Shaping a helical minibinder against a DUF4367 domain-containing protein

The chemical problem at this site is one of mixed character. The target, a DUF4367 domain-containing protein from the Bacteroidota/Chlorobiota group, presents aromatic and aliphatic side chains on helices, with a glutamate and a loop of small residues nearby. A binder has to cover greasy surface while accommodating polar groups that would otherwise face water.

The target sequence is: MKDIITLFLLIFISYNFGYSQLNTIDSFEIKLSEIPTEYISHDKLECRSIQSNLLYESPEMYSFILGNVIEKRFQTFEYEATKGSILYFEFDKEAEKGKGFIESLLWGATESNEAHPEIVITKGNVLIVLSFPYQSEIGITLSEILNDKLKDL

The starting minibinder, 72 residues long, is: NSAAEEELEKHARKASEAEQIVADVEAKYRRRRDSGKPDEEDVRKYYLFLQAVKDVAVRRRREYEEAVAEQQ

Computed backbone of the complex, before any changes:
Amino acid sequence: MKDIITLFLLIFISYNFGYSQLNTIDSFEIKLSEIPTEYISHDKLECRSIQSNLLYESPEMYSFILGNVIEKRFQTFEYEATKGSILYFEFDKEAEKGKGFIESLLWGATESNEAHPEIVITKGNVLIVLSFPYQSEIGITLSEILNDKLKDL
Amino acid sequence: NSAAEEELEKHARKASEAEQIVADVEAKYRRRRDSGKPDEEDVRKYYLFLQAVKDVAVRRRREYEEAVAEQQ
């Protein structure tokens, strides 16, 4: 009897959460086997702009645009002295409608630039921000790997 | 024509949306700044965020004004 009640609660919670695809960061997070062996992984956050660092440290400030953050995670990679971070966010609603506004906030302009080099990727309720030096080989390569992973989902 | 009108409405809506967000963020910033025990780092973060949102709103309003001028 307790197991039946627990099952109904789980079904009810899943039904009412409003996730369109039940996406998680685990579905998108880059695996070491998926990147060039020359890339070095680090444990320290390395954002290339104040705006991307602010987004990671305080995602609740963006709730008017993105909704409530459920989880966040980052990965930091280095190739030939060029470092940057990938930021992953899981929100309680679709991220796509907020993408353009987030890009505008991060770039401070209509496009990315050397001071604000961020690349923004969305899938369902997941927002991904790559914060690497502008037009760096590592940033472009990781962006392409992430985009390929999104096509498979 | 109707395509041009739809484009202008889109620009106007984007500008108004950003301006509403500025008002909301400014209220949050002021509430934190003017609290009895303000957290300096939290206030600084909201100030930076407010400036970024203001810049977006100014840019969107300008884009709308340029679109209106182009129709004339």
């Amino acid at each position: 009897m307790k197991d039946i009640i627990t099952l109904f609660l789980l079904i009810f919670i899943s039904y009412n959460f409003g996730y369109s695809q039940l996406n998680t960061i685990d579905s998108f997070e880059i695996k070491l086997s998926e990147i060039p062996t020359e890339y070095i992984s680090h444990d320290k956050l390395e954002c290339r702009s104040i705006q991307s660092n602010l987004l990671y440290e305080s995602p609740e400030m963006y709730s008017f645009i993105l909704g409530n953050v459920i989880e966040k995670r980052f990965q930091t990679f280095e190739y030939e002295a060029t470092k940057g971070s990938i930021l992953y966010f899981e929100f309680d609603k679709e991220a796509e409608k907020g993408k353009g506004f987030i890009e505008s906030l991060l770039w401070g302009a209509t496009e990315s630039n050397e001071a604000h080099p961020e690349i923004v990727i969305t899938k369902g309720n997941v927002l991904i921000v790559l914060s690497f030096p502008y037009q760096s080989e590592i940033g472009i390569t990781l962006s392409e790997i992430l985009n390929d992973k999104l096509k498979d989902l | 024509n109707s395509a041009a009108e739809e484009e202008l409405e889109k620009h106007a809506r984007k500008a108004s949306e950003a301006e509403q967000i500025v008002a909301d963020v400014e209220a949050k910033y002021r509430r934190r700044r003017d609290s009895g025990k303000p957290d300096e780092e939290d206030v600084r973060k909201y100030y930076l965020f407010l400036q970024a949102v203001k810049d977006v709103a100014v840019r969107r309003r300008r884009e709308y004004e340029e679109a209106v001028a182009e129709q004339q």

All structures and outcomes here are computed rather than measured, with each effect drawn from a comparison of predicted interfaces. Each candidate is made from the incumbent, the best design so far, and mutations always refer to the binder.

Binding with R60Q is predicted to hold. The arginine, on the binder's second helix, lies against target F101, whereas glutamine finds no steady partner. That contact seems to be worth little, and the starting design remains the incumbent.

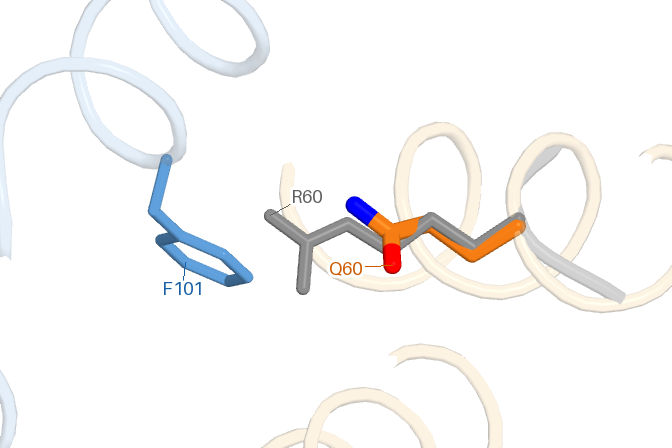
R60Q is shown beside target F101, with the old side chain in gray, the new one in orange and the target in blue. Here and below, any dashes link polar atoms that lie close in one sampled model; the text goes by what most predictions agree on, which may be fewer bonds.

R60W leaves the binder's predicted hold on the target tighter than the incumbent's. Where arginine meets only target F101, tryptophan also covers G100 and S104, plausibly because a flat ring fits well over small helical residues. Elsewhere, binder F49 reaches target L105, binder R59 gains a hydrogen bond to target S104, and binder E41 is no longer near the like charge of target E57. R60W is carried forward.

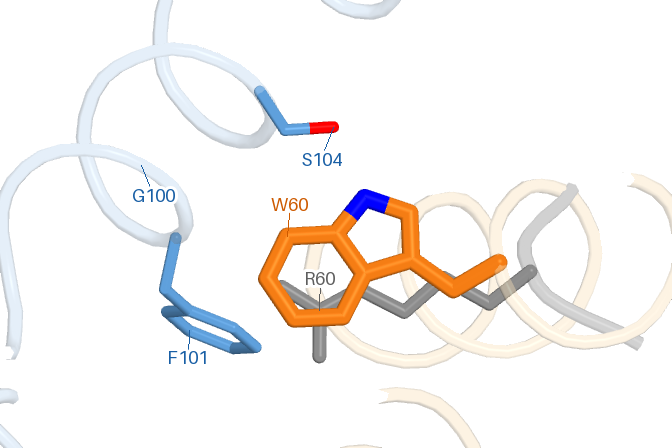
R60W is shown with target G100, F101 and S104.

Grafting A18S onto the incumbent leaves its modelled grip unchanged. Alanine and serine at this first-helix position both just graze target F101, so the hydroxyl has no evident job. Alanine stays.

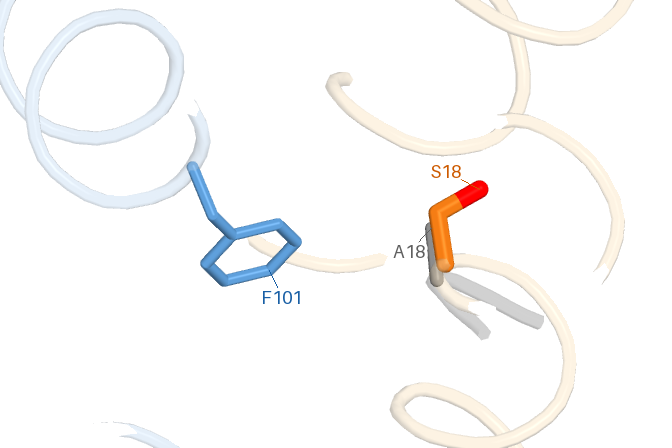
A18S is shown next to target F101.

Predicted binding with K28I stays level. Both side chains rest on target F64 from the first helix, which suggests that lysine serves here through its hydrocarbon stem. The mutation is not kept.

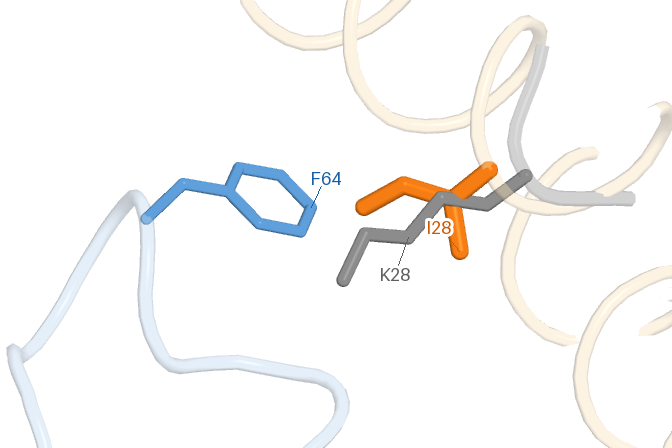
K28I is shown with target F64.

D55G makes the computed hold tighter, and this candidate becomes the incumbent. Neither aspartate nor glycine at this second-helix position has a steady contact with the target, and binder W60 loses its contact with target S104. The contacts do not explain the gain, and glycine usually costs a helix some stability.

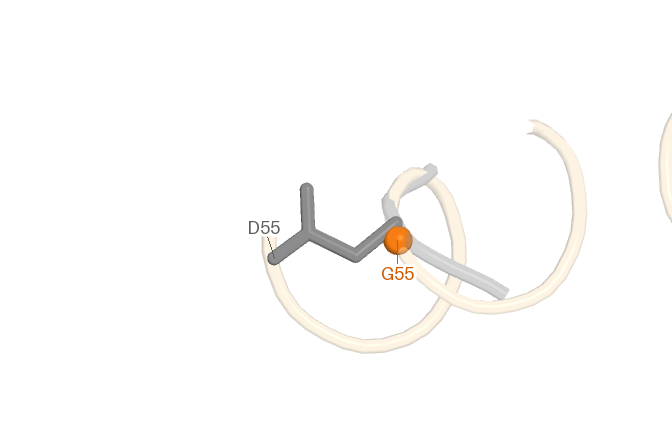
D55G is shown with no target residue close enough to draw.

Putting R59V into the incumbent loosens its predicted grip. From the second helix, arginine hydrogen-bonds to the backbone of target S104 and G108, makes a further hydrogen bond to S104, and lies along loop residues G108 and A109. Valine has no side-chain donor and keeps only the A109 contact. Binder W60 gains a hydrogen bond to target S104 and binder E63 meets target T110, apparently without making up the loss. Arginine stays.

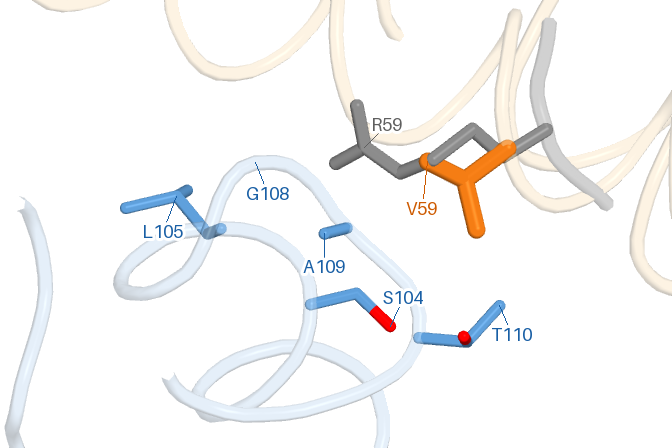
R59V is shown with target S104, L105, G108, A109 and T110.

Binding with Y46W is expected to stay about the same. Either ring, projecting from the second helix, sits against target M61, and the larger one finds no additional partner. The incumbent stands.

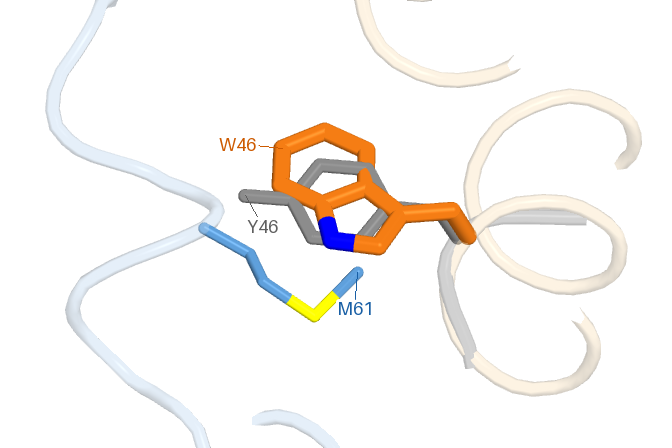
Y46W is shown beside target M61.

I21V leaves the modelled hold as it was. Valine is one carbon smaller but still reaches target F101 from the first helix, so the extra carbon seems dispensable. With no gain, isoleucine remains.

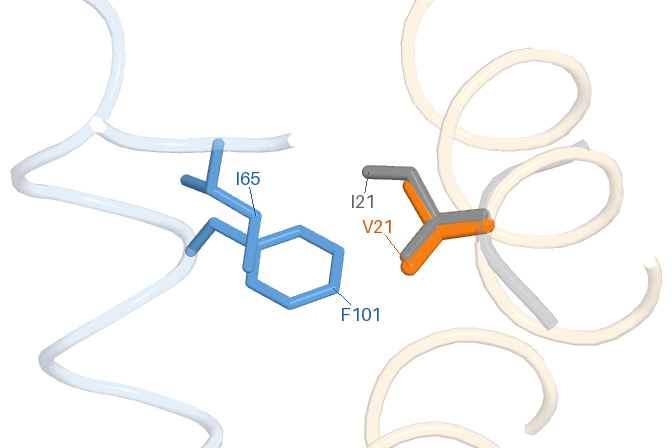
I21V is shown with target I65 and F101.

Grafting the reversion W60R onto the incumbent leaves its predicted grip unchanged. Arginine gives up target G100 and retains F101. This tempers the earlier result: with binder G55 present, tryptophan has already lost its contact with target S104, and its advantage may depend on that context. W60 stays in the incumbent.

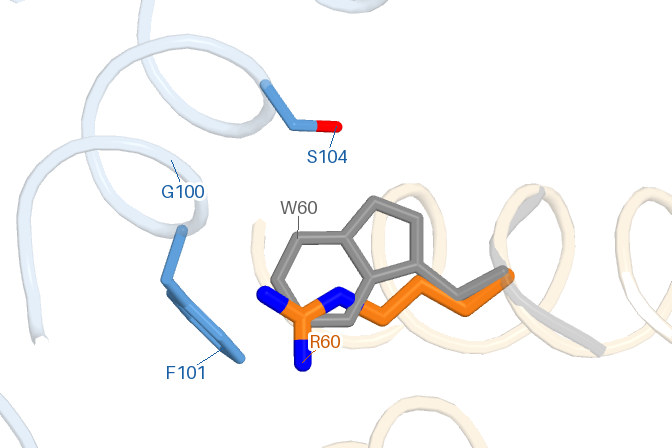
W60R is shown with target G100, F101 and S104.

Computed binding with I21L holds steady. Leucine touches target F64 and I65 as well as the F101 that isoleucine meets. Reaching more hydrophobic neighbours brings no evident benefit here, and the candidate is set aside.

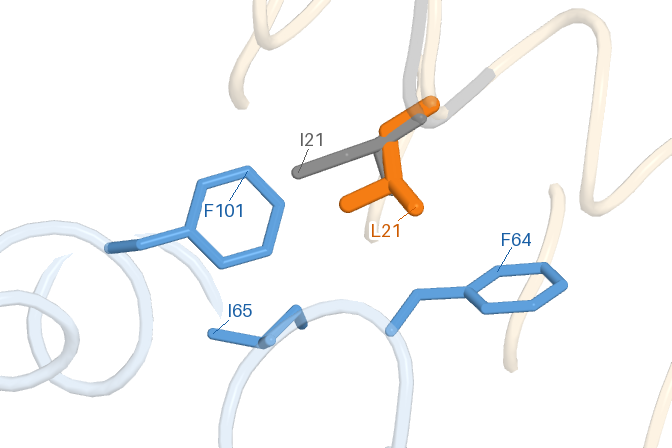
I21L is shown among target F64, I65 and F101.

R59N leaves the predicted hold looser than the incumbent's. Asparagine is polar but short, and it only brushes target G108 and A109, making none of arginine's hydrogen bonds. Binder W60 gains contact and a hydrogen bond with target S104, yet the candidate is still dropped. Together with the valine result, this suggests that the position needs reach as well as donors.

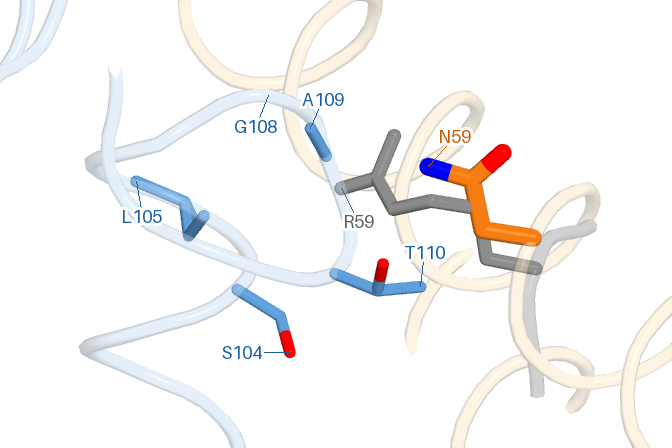
R59N is shown with target S104, L105, G108, A109 and T110.

Adding D24E to the incumbent makes no real difference to its modelled grip. Both acids lean on target F64 from the first helix, so the added length finds nothing new, while binder E41 again comes near the like-charged target E57. Aspartate is retained.

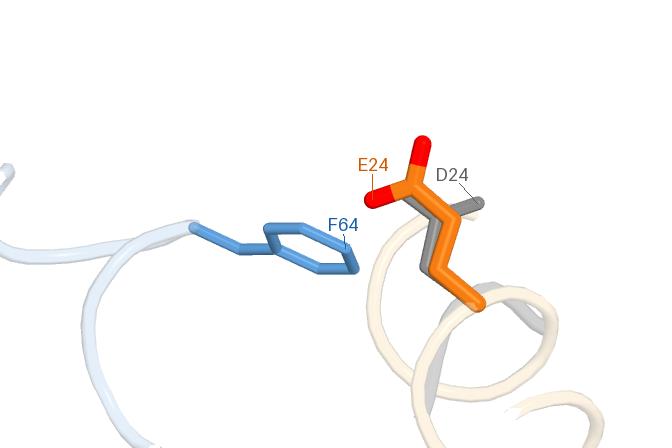
D24E is shown beside target F64.

Binding with A18Y is predicted to worsen sharply. Tyrosine presses against target F101, which alanine only skims, but binder V53 and V56 both lose that ring, and binder R59 loses its hydrogen bond to the backbone of target S104. The likely reading is that bulk on the first helix crowds the second out of position. The mutation is discarded.

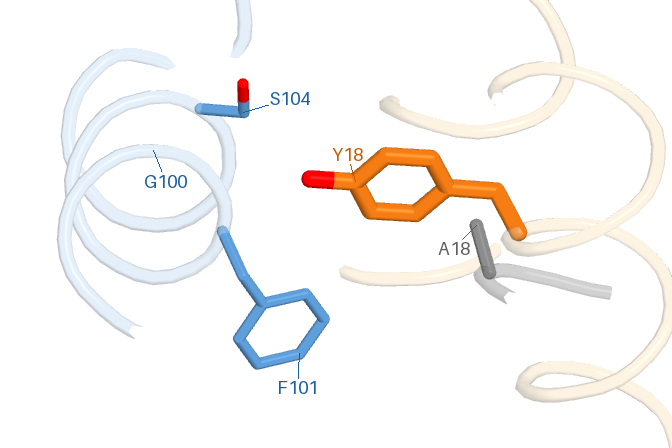
A18Y is shown with target G100, F101 and S104.

K28Y leaves the computed hold where it was. Tyrosine takes over lysine's contact with target F64, and binder I21 picks up target I65. Pairing the aromatic rings offers no apparent advantage, so lysine stays.

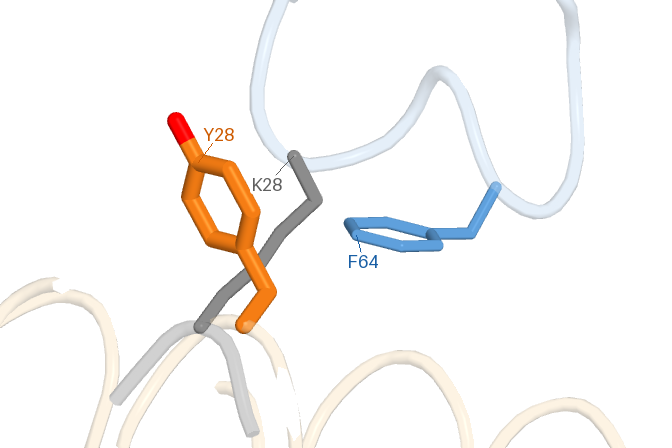
K28Y is shown next to target F64.

Grafting K28L onto the incumbent leaves its expected grip unchanged, and it is not kept. Leucine lies against target F64 just as lysine, isoleucine and tyrosine do. Quite different shapes seem able to supply the nonpolar surface for this contact.

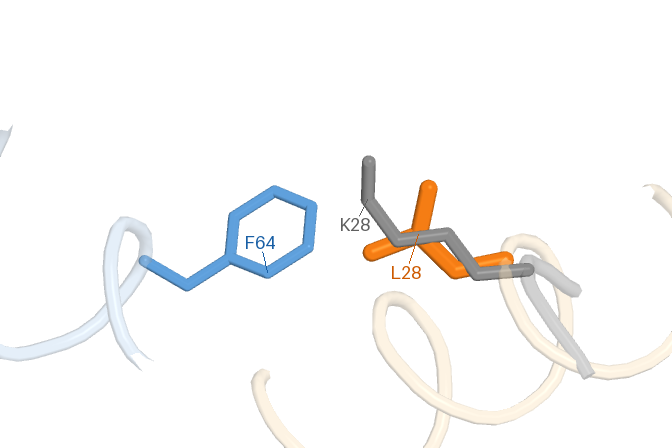
K28L is shown with target F64.

Binding with S16D, Y46W, A52G and V53T together is predicted to improve, and all four are carried forward. On the first helix, position 16 has no steady target contact before or after. On the second, W46 spans target M61 and F64 where tyrosine meets only M61, G52 largely gives up alanine's contact with target L105, and T53 keeps valine's contact with target F101.

Around these mutations, binder A18 settles against target F101 and binder I21 and F49 both reach target I65, while binder K45 loses its hydrogen bond to target S58. The helices may be seating more closely on the hydrophobic patch. No single mutation can take the credit, since Y46W alone is neutral and the others are not tested separately.

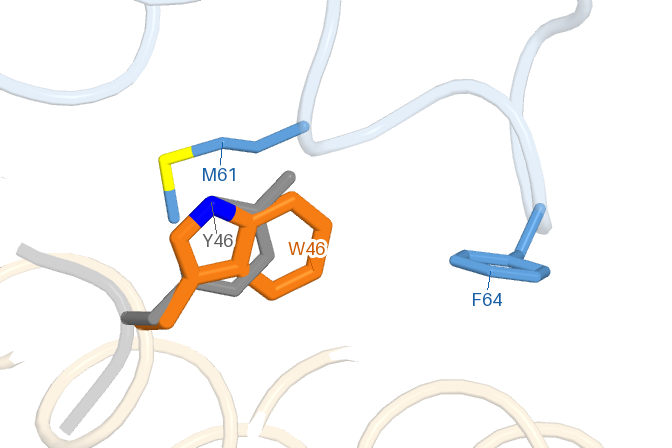
Y46W is shown with target M61 and F64.

The combination of K28V, F49L, V56P and R59Q leaves the predicted hold far looser than the incumbent's. Binder V28 loses target F64. On the second helix, L49 keeps target M61, Y62 and L105 but loses I65, while P56 gives up target F101 and L105 and touches S104 and G108. Binder Q59 trades arginine's hydrogen bonds for new ones to target T110.

The first helix also suffers, as binder A18, I21 and D24 lose target F101, I65 and F64, respectively. Binder K45 regains its bond to target S58, binder L48 makes a backbone hydrogen bond with target Q51, and binder W60 meets target T110, but these seem a poor exchange for hydrophobic cover. Proline may well distort the helix, although the blame cannot be assigned to one mutation. None is kept.

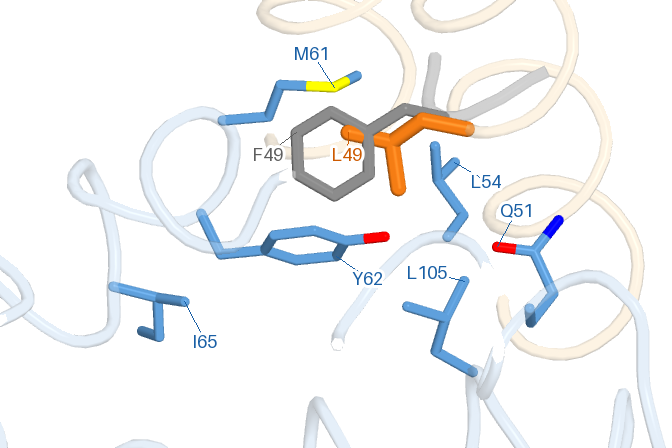
F49L is shown with target Q51, L54, M61, Y62, I65 and L105.

The best design overall carries S16D, Y46W, A52G, V53T, D55G and R60W. It is predicted to bind far better than the start, and its interface is modelled with confidence.

Its sequence is: NSAAEEELEKHARKADEAEQIVADVEAKYRRRRDSGKPDEEDVRKWYLFLQGTKGVAVRWRREYEEAVAEQQ

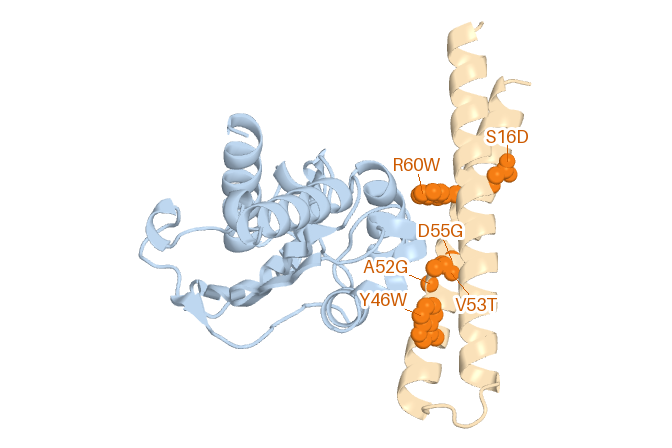
The final complex is shown with the target in pale blue, the binder in pale orange and the side chains that differ from the start as orange spheres.

What the predictions favor against this target is broad nonpolar cover with polar contacts at its edges. Aromatic binder residues W46 and F49 between them cover target M61, Y62, F64, I65 and L105. Target F101 is surrounded by binder A18, I21, T53, V56 and W60, with a small residue preferred at 18 and any of the tested aliphatics accepted at 21. Tryptophan at 60 helps in one background and only matches arginine in another. Binder positions 24, 25 and 28 border target F64, where either acid serves at 24 and several side chains with ample hydrocarbon serve at 28.

At the edges, binder K45 keeps a salt bridge to target E57, though no mutation tests its worth, and the predictions favor arginine at binder 59, long enough to donate hydrogen bonds to the backbone of target S104 and G108. They disfavor shortening that arginine, placing a bulky ring at binder 18, and combining mutations that thin the hydrophobic cover while putting proline in the second helix.